Antibody Fv substitutions against a Capnocytophaga Fic family protein

An aspartate in a loop of the target was touched by both chains of the starting antibody Fv. The target was a Fic family protein from Capnocytophaga, possibly a single domain of it. No binding was measured, and every structure and outcome here is a prediction.

Target sequence: QGVENSRSKTQGVKRQGVKRQGVEKARSNKKEKIIERIIAFCQEPHTLQEIAQELGFSDRYKMKRKYINPLLGDVLQMTSVESKNAPTQKYVVISK

Starting Fv: VH: EVQLVESGGGLIQPGGSLRLSCAASGFTISDSNMSWVRQAPGKGLEWVSVILIEDETGYADSVKGRFTISRDNSKNTLYLQMSSLRAEDTAVYYCARRPQNGKGYWGQGTMVTVSS VL: DIQMTQSPFTLSASVGDRVTITCRASQSIIRALNWYQQKPGKAPKLLIYAASNLQSGVPSRFSGSESGTDFTLTISSLQPEDFATYYCQQSFDTPYTFGQGTKVEIK

Predicted structure:
């Protein structure tokens, strides 16, 4: 755990039996929960606006860059290949 | 036909710099999430860097601060600028298009040897 | 960082055998798991994406499955051309880590 851990993030963080380390771990848990909500919602195709509304994001493009773009091709797919940024573009989970 | 062709590898001394190129054909490089992956001789695969659509980037800790991924969309080419090279950076470097609608591709690789 | 623990490291089997290779992720990665085949001197080749989806042109004897954080690549009837090293890779979050590889040797 030397890695822990330590902790390339330690100027910002504590953890490990440490109750206050707080920001890195909380962000990590929050990201996973957001992604789980996106996956649940996108069992059916939805536009970026619909996803942002469902999850409560005011800046749908910031949400896309942070949570959607990293998942494209591996978890999510676009339903149209013609324009990646069209307002009618929808995102759906890659099915089993 | 999708094709990825890496170039720019070679022998370089520790501390040196090298820029790898990956020329793409058969698809528009800005529409895909692209990665560099390396493989040291006799070893497994190691992810190095990603550039996502809309140009967000990520790096393995072992290369952060020394390597920069970029692309030139007018040339349909991905780059890896490497600096402060170390012996442990010796590897075959592959560019890869991450899977997109079941279509993931790798180039054939370019060898980088860091040795005094 | 998400660690991918792949097993076995080496596997010997006969033509016609069912071969199973596993990867375990250190946390949930949902279905963001790819399997690659690499033959000596060649670049890796995608076999399976999103845990269970077969890449175009890959023979149907290859399949992928998951249970929780355990992921499995299966070759239903091993063929001589399946001699290779197989890698899993999670693609859920950076760094996009690989398993250490499984070398499949044909008896």
């Amino acid at each position: 755990q030397g890695v822990e851990n330590s902790r390339s993030k330690t100027q910002g963080v504590k953890r490990q039996g440490v109750k206050r380390q707080g920001v890195e771990k909380a962000r990590s848990n929050k990201k996973e929960k957001i992604i789980e909500r996106i996956i649940a919602f996108c069992q059916e195709p939805h536009t970026l606006q619909e996803i942002a509304q469902e999850l409560g994001f005011s800046d749908r493009y910031k949400m896309k860059r942070k949570y959607i773009n990293p998942l494209l091709g591996d978890v999510l797919q676009m339903t149209s290949v013609e324009s990646k940024n069209a307002p009618t573009q929808k995102y759906v989970v890659i099915s089993k | 036909e999708v094709q990825l062709v890496e170039s720019g590898g070679g022998l370089i001394q520790p501390g040196g710099s090298l820029r790898l190129s990956c020329a793409a054909s058969g698809f528009t490089i800005s529409d895909s999430n692209m990665s560099w992956v390396r493989q040291a001789p006799g070893k497994g695969l190691e992810w190095v860097s990603v550039i996502l659509i809309e140009d967000e980037t990520g790096y393995a800790d072992s290369v952060k601060g020394r390597f920069t991924i970029s692309r030139d969309n007018s040339k349909n080419t991905l780059y890896l600028q490497m600096s402060s090279l170390r012996a442990e950076d010796t590897a075959v470097y592959y560019c890869a298009r991450r899977p997109q609608n079941g279509k993931g591709y790798w180039g054939q690789g370019t060898m980088v040897t860091v040795s005094s | 960082d998400i660690q991918m623990t792949q097993s076995p490291f080496t596997l010997s089997a006969s033509v016609g055998d069912r071969v199973t290779i596993t990867c375990r992720a250190s946390q949930s990665i949902i279905r963001a798991l790819n399997w690659y085949q690499q033959k000596p001197g060649k670049a890796p080749k995608l076999l399976i994406y999103a845990a269970s989806n077969l890449q175009s042109g890959v023979p149907s004897r290859f399949s992928g499955s998951e249970s929780g954080t355990d992921f499995t690549l299966t070759i239903s009837s091993l063929q001589p051309e399946d001699f290779a090293t197989y890698y899993c890779q999670q693609s859920f979050d950076t760094p996009y880590t690989f398993g250490q590889g499984t070398k499949v040797e044909i008896k």

Numbering runs sequentially along each chain. That aspartate, target D74, formed a salt bridge with heavy-chain R98 and a hydrogen bond with light-chain S91. The heavy chain also met target K64, R65, N69, P70, L72 and K84, while the light chain reached target K31, I35 and I94 to K96. Each mutant was compared with the parent sequence, meaning the best design up to that point.

The first mutant, heavy-chain E54D with R98K, was a better predicted binder. The shorter D54 lost the salt bridge to target K64 but still touched R65 and hydrogen-bonded to N69. K98 kept the salt bridge to target D74 and gave up a hydrogen bond to the P70 backbone. Heavy-chain I53 gained contact with target K84 as heavy-chain D31 lost its salt bridge there. These exchanges did not clearly explain the gain. This became the parent sequence.

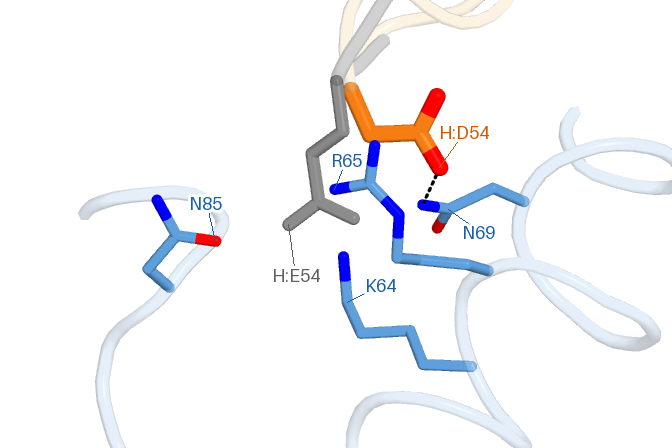
Heavy-chain E54D near target K64, R65 and N69, with the old side chain gray, the new one orange and target residues blue. The close-ups each come from a single predicted structure, whose polar contacts are dashed; only those that persist from model to model count as bonds in the text.

With heavy-chain I53L and P99A, computed binding went up. In a shifted pose, L53 in CDR-H2 made a backbone hydrogen bond to target N69, whereas I53 had bonded to K84. A99 only grazed target G73, which the proline had rested against. Heavy-chain D54 now paired with target K64, and heavy-chain Q100 reached target M78. The substitutions may have let the loops settle more favorably, and both were carried forward.

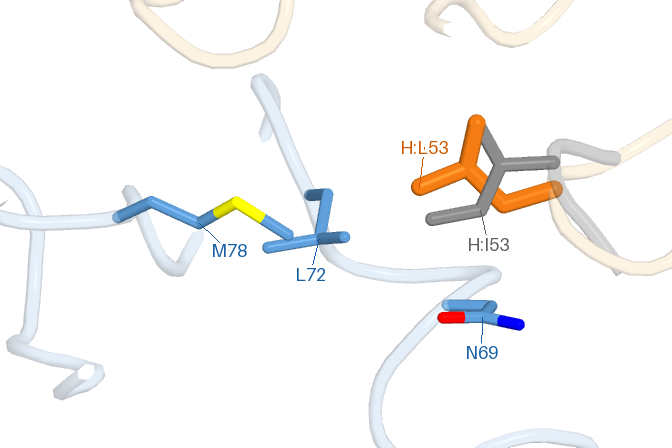
Heavy-chain I53L beside target N69, L72 and M78, with the old binder laid onto the new pose.

Heavy-chain E56Y with light-chain R31N was predicted to weaken binding greatly. E56 had formed a salt bridge with target R65, which neutral tyrosine could not replace. N31 lost the arginine's contact with target K96. The Fv moved, breaking heavy-chain bonds to target K64 and the N69 backbone. Removing an acid from opposite a basic helix was a plausible cause.

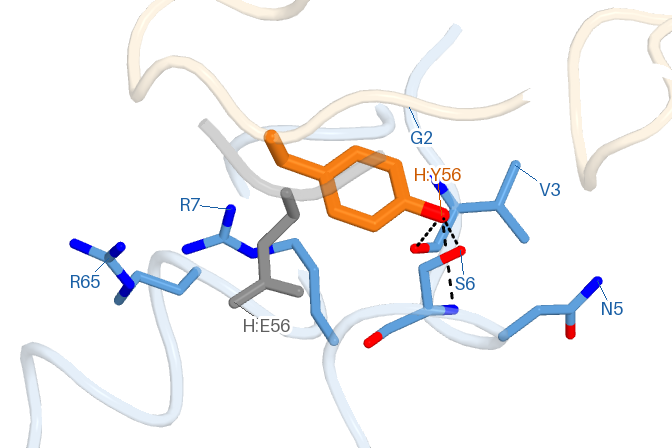
Heavy-chain E56Y with target R65 and N-terminal residues including N5.

Heavy-chain D31S with light-chain S91D gave a much poorer predicted binder. No reliable pose emerged, so the new contacts were unknown. In the parent sequence, D31 had only brushed target K84, while S91 in CDR-L3 hydrogen-bonded to target D74. A second carboxylate there would probably repel D74.

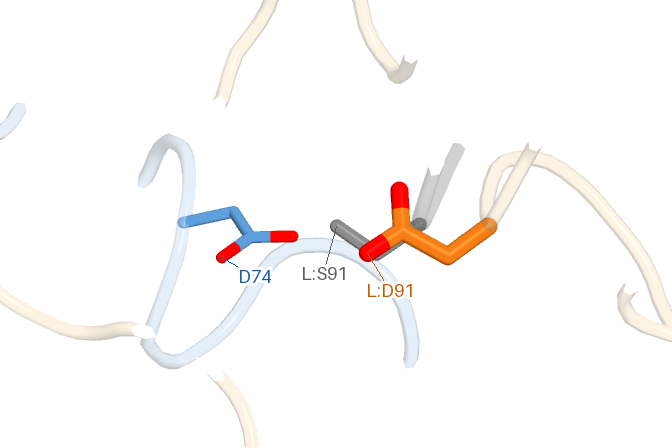
Light-chain S91D and target D74.

The modelled interaction got weaker with heavy-chain L53V and light-chain A50N. V53 still touched target N69, but its backbone hydrogen bond switched to K84, and heavy-chain D54 lost target K64. N50 kept the alanine's contact with target I94 and added a hydrogen bond to its backbone. That bond apparently did not offset the rearrangement of CDR-H2.

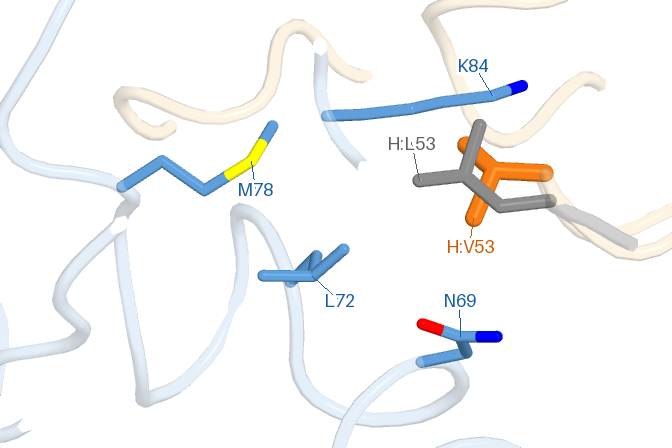
Heavy-chain L53V among target N69, L72, M78 and K84.

Computed binding went down sharply for heavy-chain L53F with light-chain I30L. F53 lay against target N69 and L72 without the backbone hydrogen bond, and the salt bridge to target K64 disappeared as the pose shifted. L30 loosened the contact I30 had made with target I39. The aromatic ring may have been too bulky to leave CDR-H2 in place.

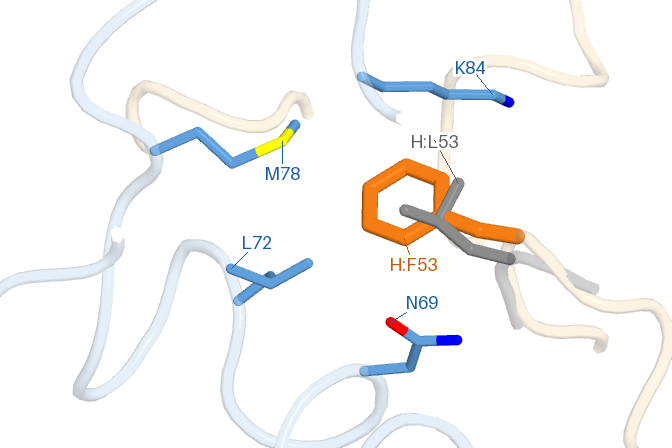
Heavy-chain L53F with target N69, L72, M78 and K84.

Light-chain A50K and N53F together were predicted to be very harmful. In the parent sequence, these CDR-L2 residues had touched target I94 and hydrogen-bonded to the S95 backbone, respectively. The mutant could not be placed with confidence. Two large side chains might have crowded this segment, with the lysine also approaching the like charge of target K96.

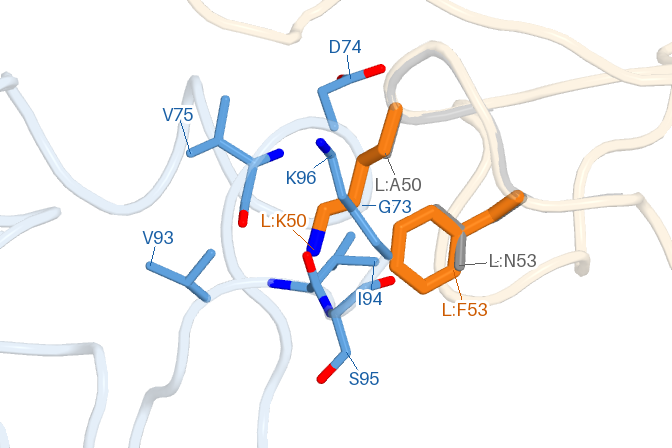
Light-chain A50K and N53F near target I94, S95 and K96, with the mutant laid onto the earlier design's pose.

Heavy-chain L53F, paired this time with light-chain S91V, made the modelled interaction far weaker. F53 again met target N69 and L72, and again the N69 backbone bond and the K64 salt bridge were lost. V91 still touched target D74 but had no hydroxyl to offer it. Either substitution could have contributed.

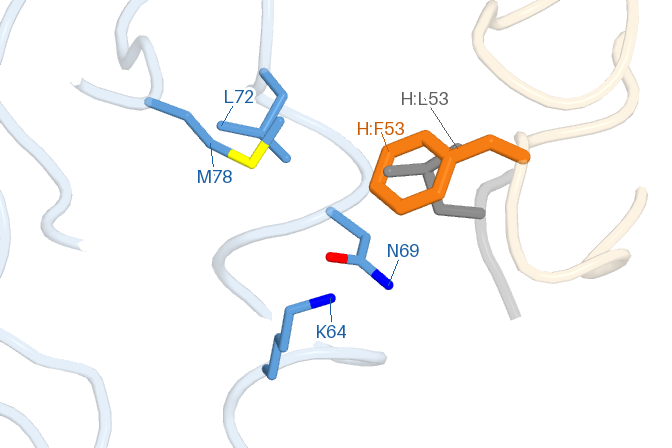
Heavy-chain L53F with target K64, N69, L72 and M78.

Heavy-chain L53V with light-chain Y49F was predicted to weaken binding. Framework residue F49 sat more closely against target I94 than the tyrosine had. V53 touched target N69 but lacked leucine's backbone hydrogen bond. Every valine or phenylalanine mutant at this position had lost that bond, which suggested that leucine positioned the loop better, although none was tested alone.

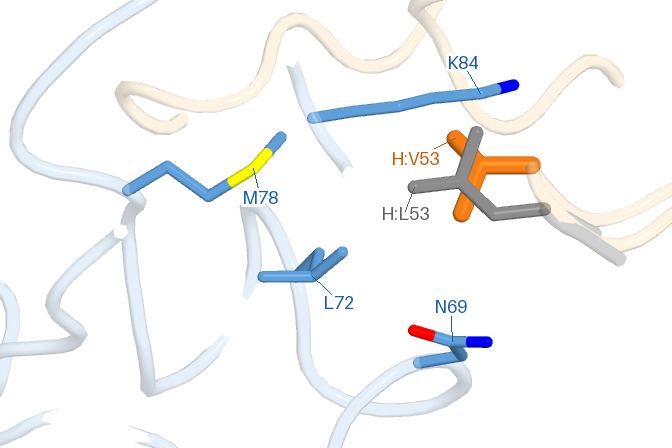
Heavy-chain L53V near target N69, L72, M78 and K84.

Combining heavy-chain L52D with light-chain N53F produced a far poorer predicted binder. D52 traded leucine's nonpolar contact with target P70 for a hydrogen bond to N69, while neighboring heavy-chain L53 lost its own. Light-chain F53 spread over target I94, S95 and K96 but gave up the S95 backbone bond. Each new residue seemed a poor match for what its predecessor had held.

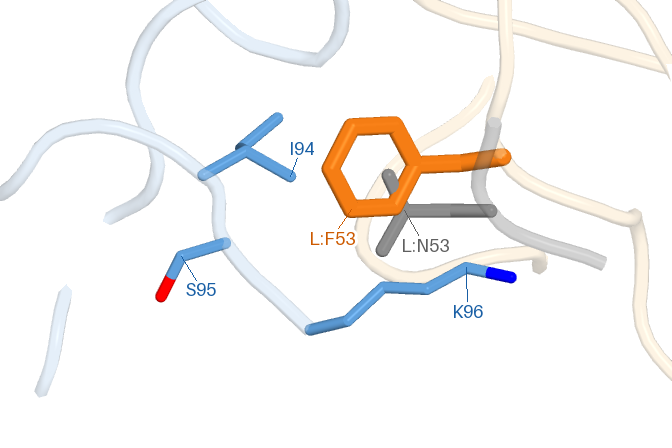
Light-chain N53F against target I94, S95 and K96.

Light-chain S28K with D93W was predicted to be harmful. K28 formed salt bridges with target E32 and E36, where serine had made little contact. W93 lay against target S28 and K31, replacing the aspartate's salt bridge to K31, and the pose shifted. The new charge pairs, probably exposed to solvent, may have been worth less than the one removed.

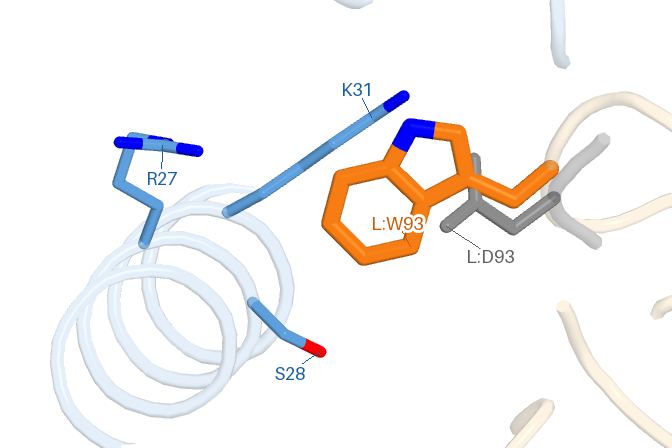
Light-chain D93W beside target R27, S28 and K31.

Light-chain R31I with A32L was predicted to strengthen binding. I31 left target K96 and only skimmed V75. L32 nestled against target L71 and V75, filling space that alanine had hardly reached. In the adjusted pose, light-chain I30 moved from target I39 toward E32 and I35, and heavy-chain N33 gained a hydrogen bond to the target L72 backbone. Nonpolar burial likely helped, as might removing an arginine from beside a lysine. This mutant became the parent sequence.

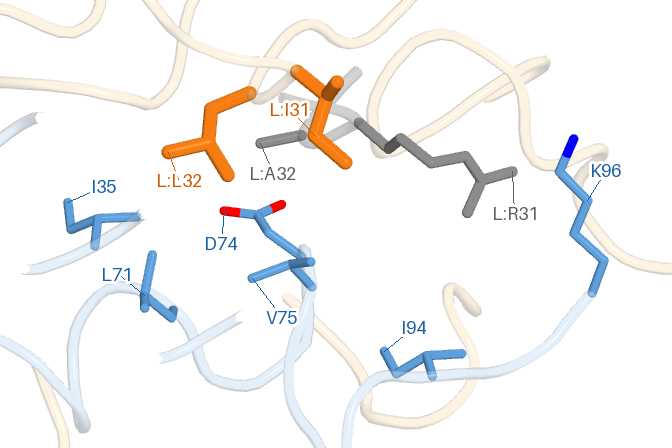
Light-chain R31I and A32L with target L71, D74, V75 and K96.

Heavy-chain Q100T with light-chain I30V was predicted to be harmless, leaving computed binding about the same. T100 still touched target M78, and V30 retained target E32, I35 and E36. The smaller side chains apparently served the same roles, and the parent sequence was kept.

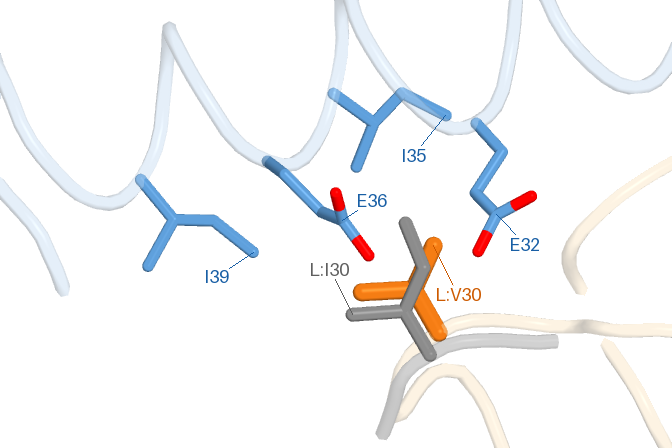
Light-chain I30V along target E32, I35, E36 and I39.

For heavy-chain N33V with light-chain S28H, computed binding dropped steeply. N33 in CDR-H1 had hydrogen-bonded to the backbones of target N69 and L72, whereas valine made no lasting contact. H28 touched target E32 without serine's hydrogen bond. The pose moved, and CDR-H2 lost its P70 contact and its bonds to N69, suggesting that the asparagine had helped anchor the heavy chain.

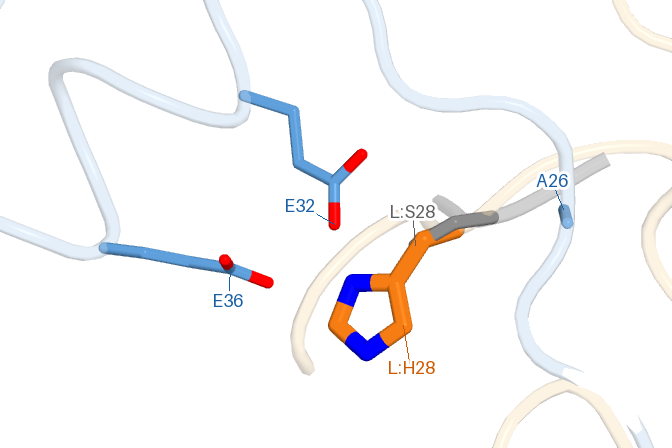
Light-chain S28H near target E32 and E36, with the old binder laid onto the new pose.

The modelled interaction weakened with light-chain L32R and Y96H. R32 kept contact with target L71 and added a salt bridge to D74 and a hydrogen bond to the P70 backbone, but lost V75. H96 gave up the tyrosine's faint contact with target P70. The cost of placing a charge against a nonpolar patch may have outweighed the new bonds.

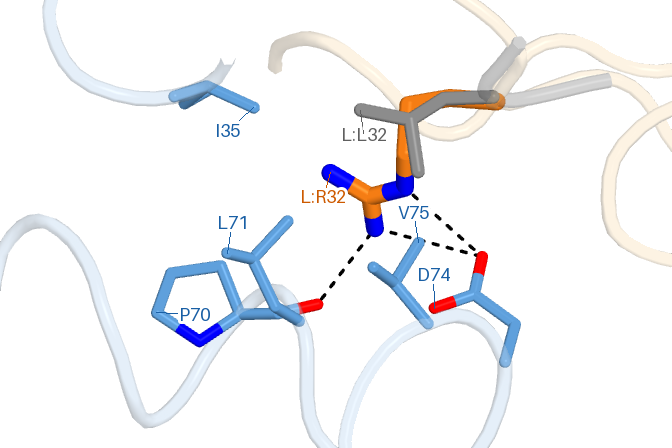
Light-chain L32R among target P70, L71, D74 and V75.

The best design carried heavy-chain I53L, E54D, R98K and P99A with light-chain R31I and A32L. It was a far better predicted binder than the starting Fv, and its interface was modelled with confidence.

Final Fv: VH: EVQLVESGGGLIQPGGSLRLSCAASGFTISDSNMSWVRQAPGKGLEWVSVILLDDETGYADSVKGRFTISRDNSKNTLYLQMSSLRAEDTAVYYCARKAQNGKGYWGQGTMVTVSS VL: DIQMTQSPFTLSASVGDRVTITCRASQSIIILLNWYQQKPGKAPKLLIYAASNLQSGVPSRFSGSESGTDFTLTISSLQPEDFATYYCQQSFDTPYTFGQGTKVEIK

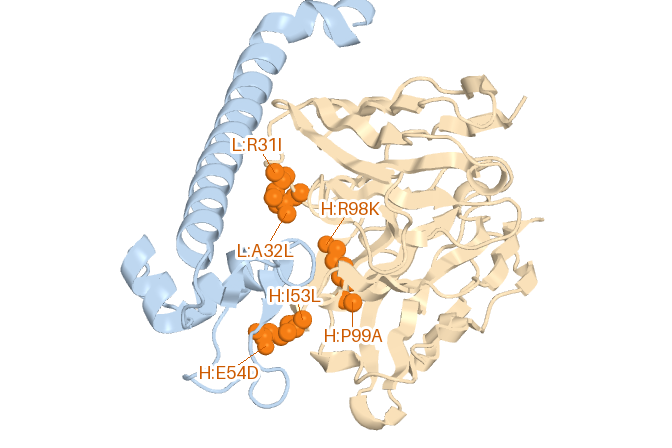
The final complex, with the target pale blue, the Fv pale orange and side chains that differ from the start shown as orange spheres.

The predictions favored meeting target D74 with a positive side chain, heavy-chain K98, and a small hydrogen-bond donor, light-chain S91. Around target N69 to L72 they favored an amide at heavy-chain 33 and leucines at heavy-chain 52 and 53. Target L71 and V75 suited a nonpolar light-chain L32, with I31 beside it. Acids faced the basic rim, with heavy-chain D54, E56 and D31 opposite target K64, R65 and K84, and light-chain D93 opposite target K31. Light-chain 30 accepted isoleucine or valine, and heavy-chain 100 glutamine or threonine.

Because substitutions came in pairs, individual effects remained inferences. Even so, the predictions argued against an acid or valine at light-chain 91, valine or phenylalanine at heavy-chain 53, phenylalanine at light-chain 53, a charge at light-chain 32 or heavy-chain 52, and aromatics in place of heavy-chain E56 or light-chain D93. New salt bridges and hydrogen bonds did not raise computed binding in the mutants that also gave up established anchors.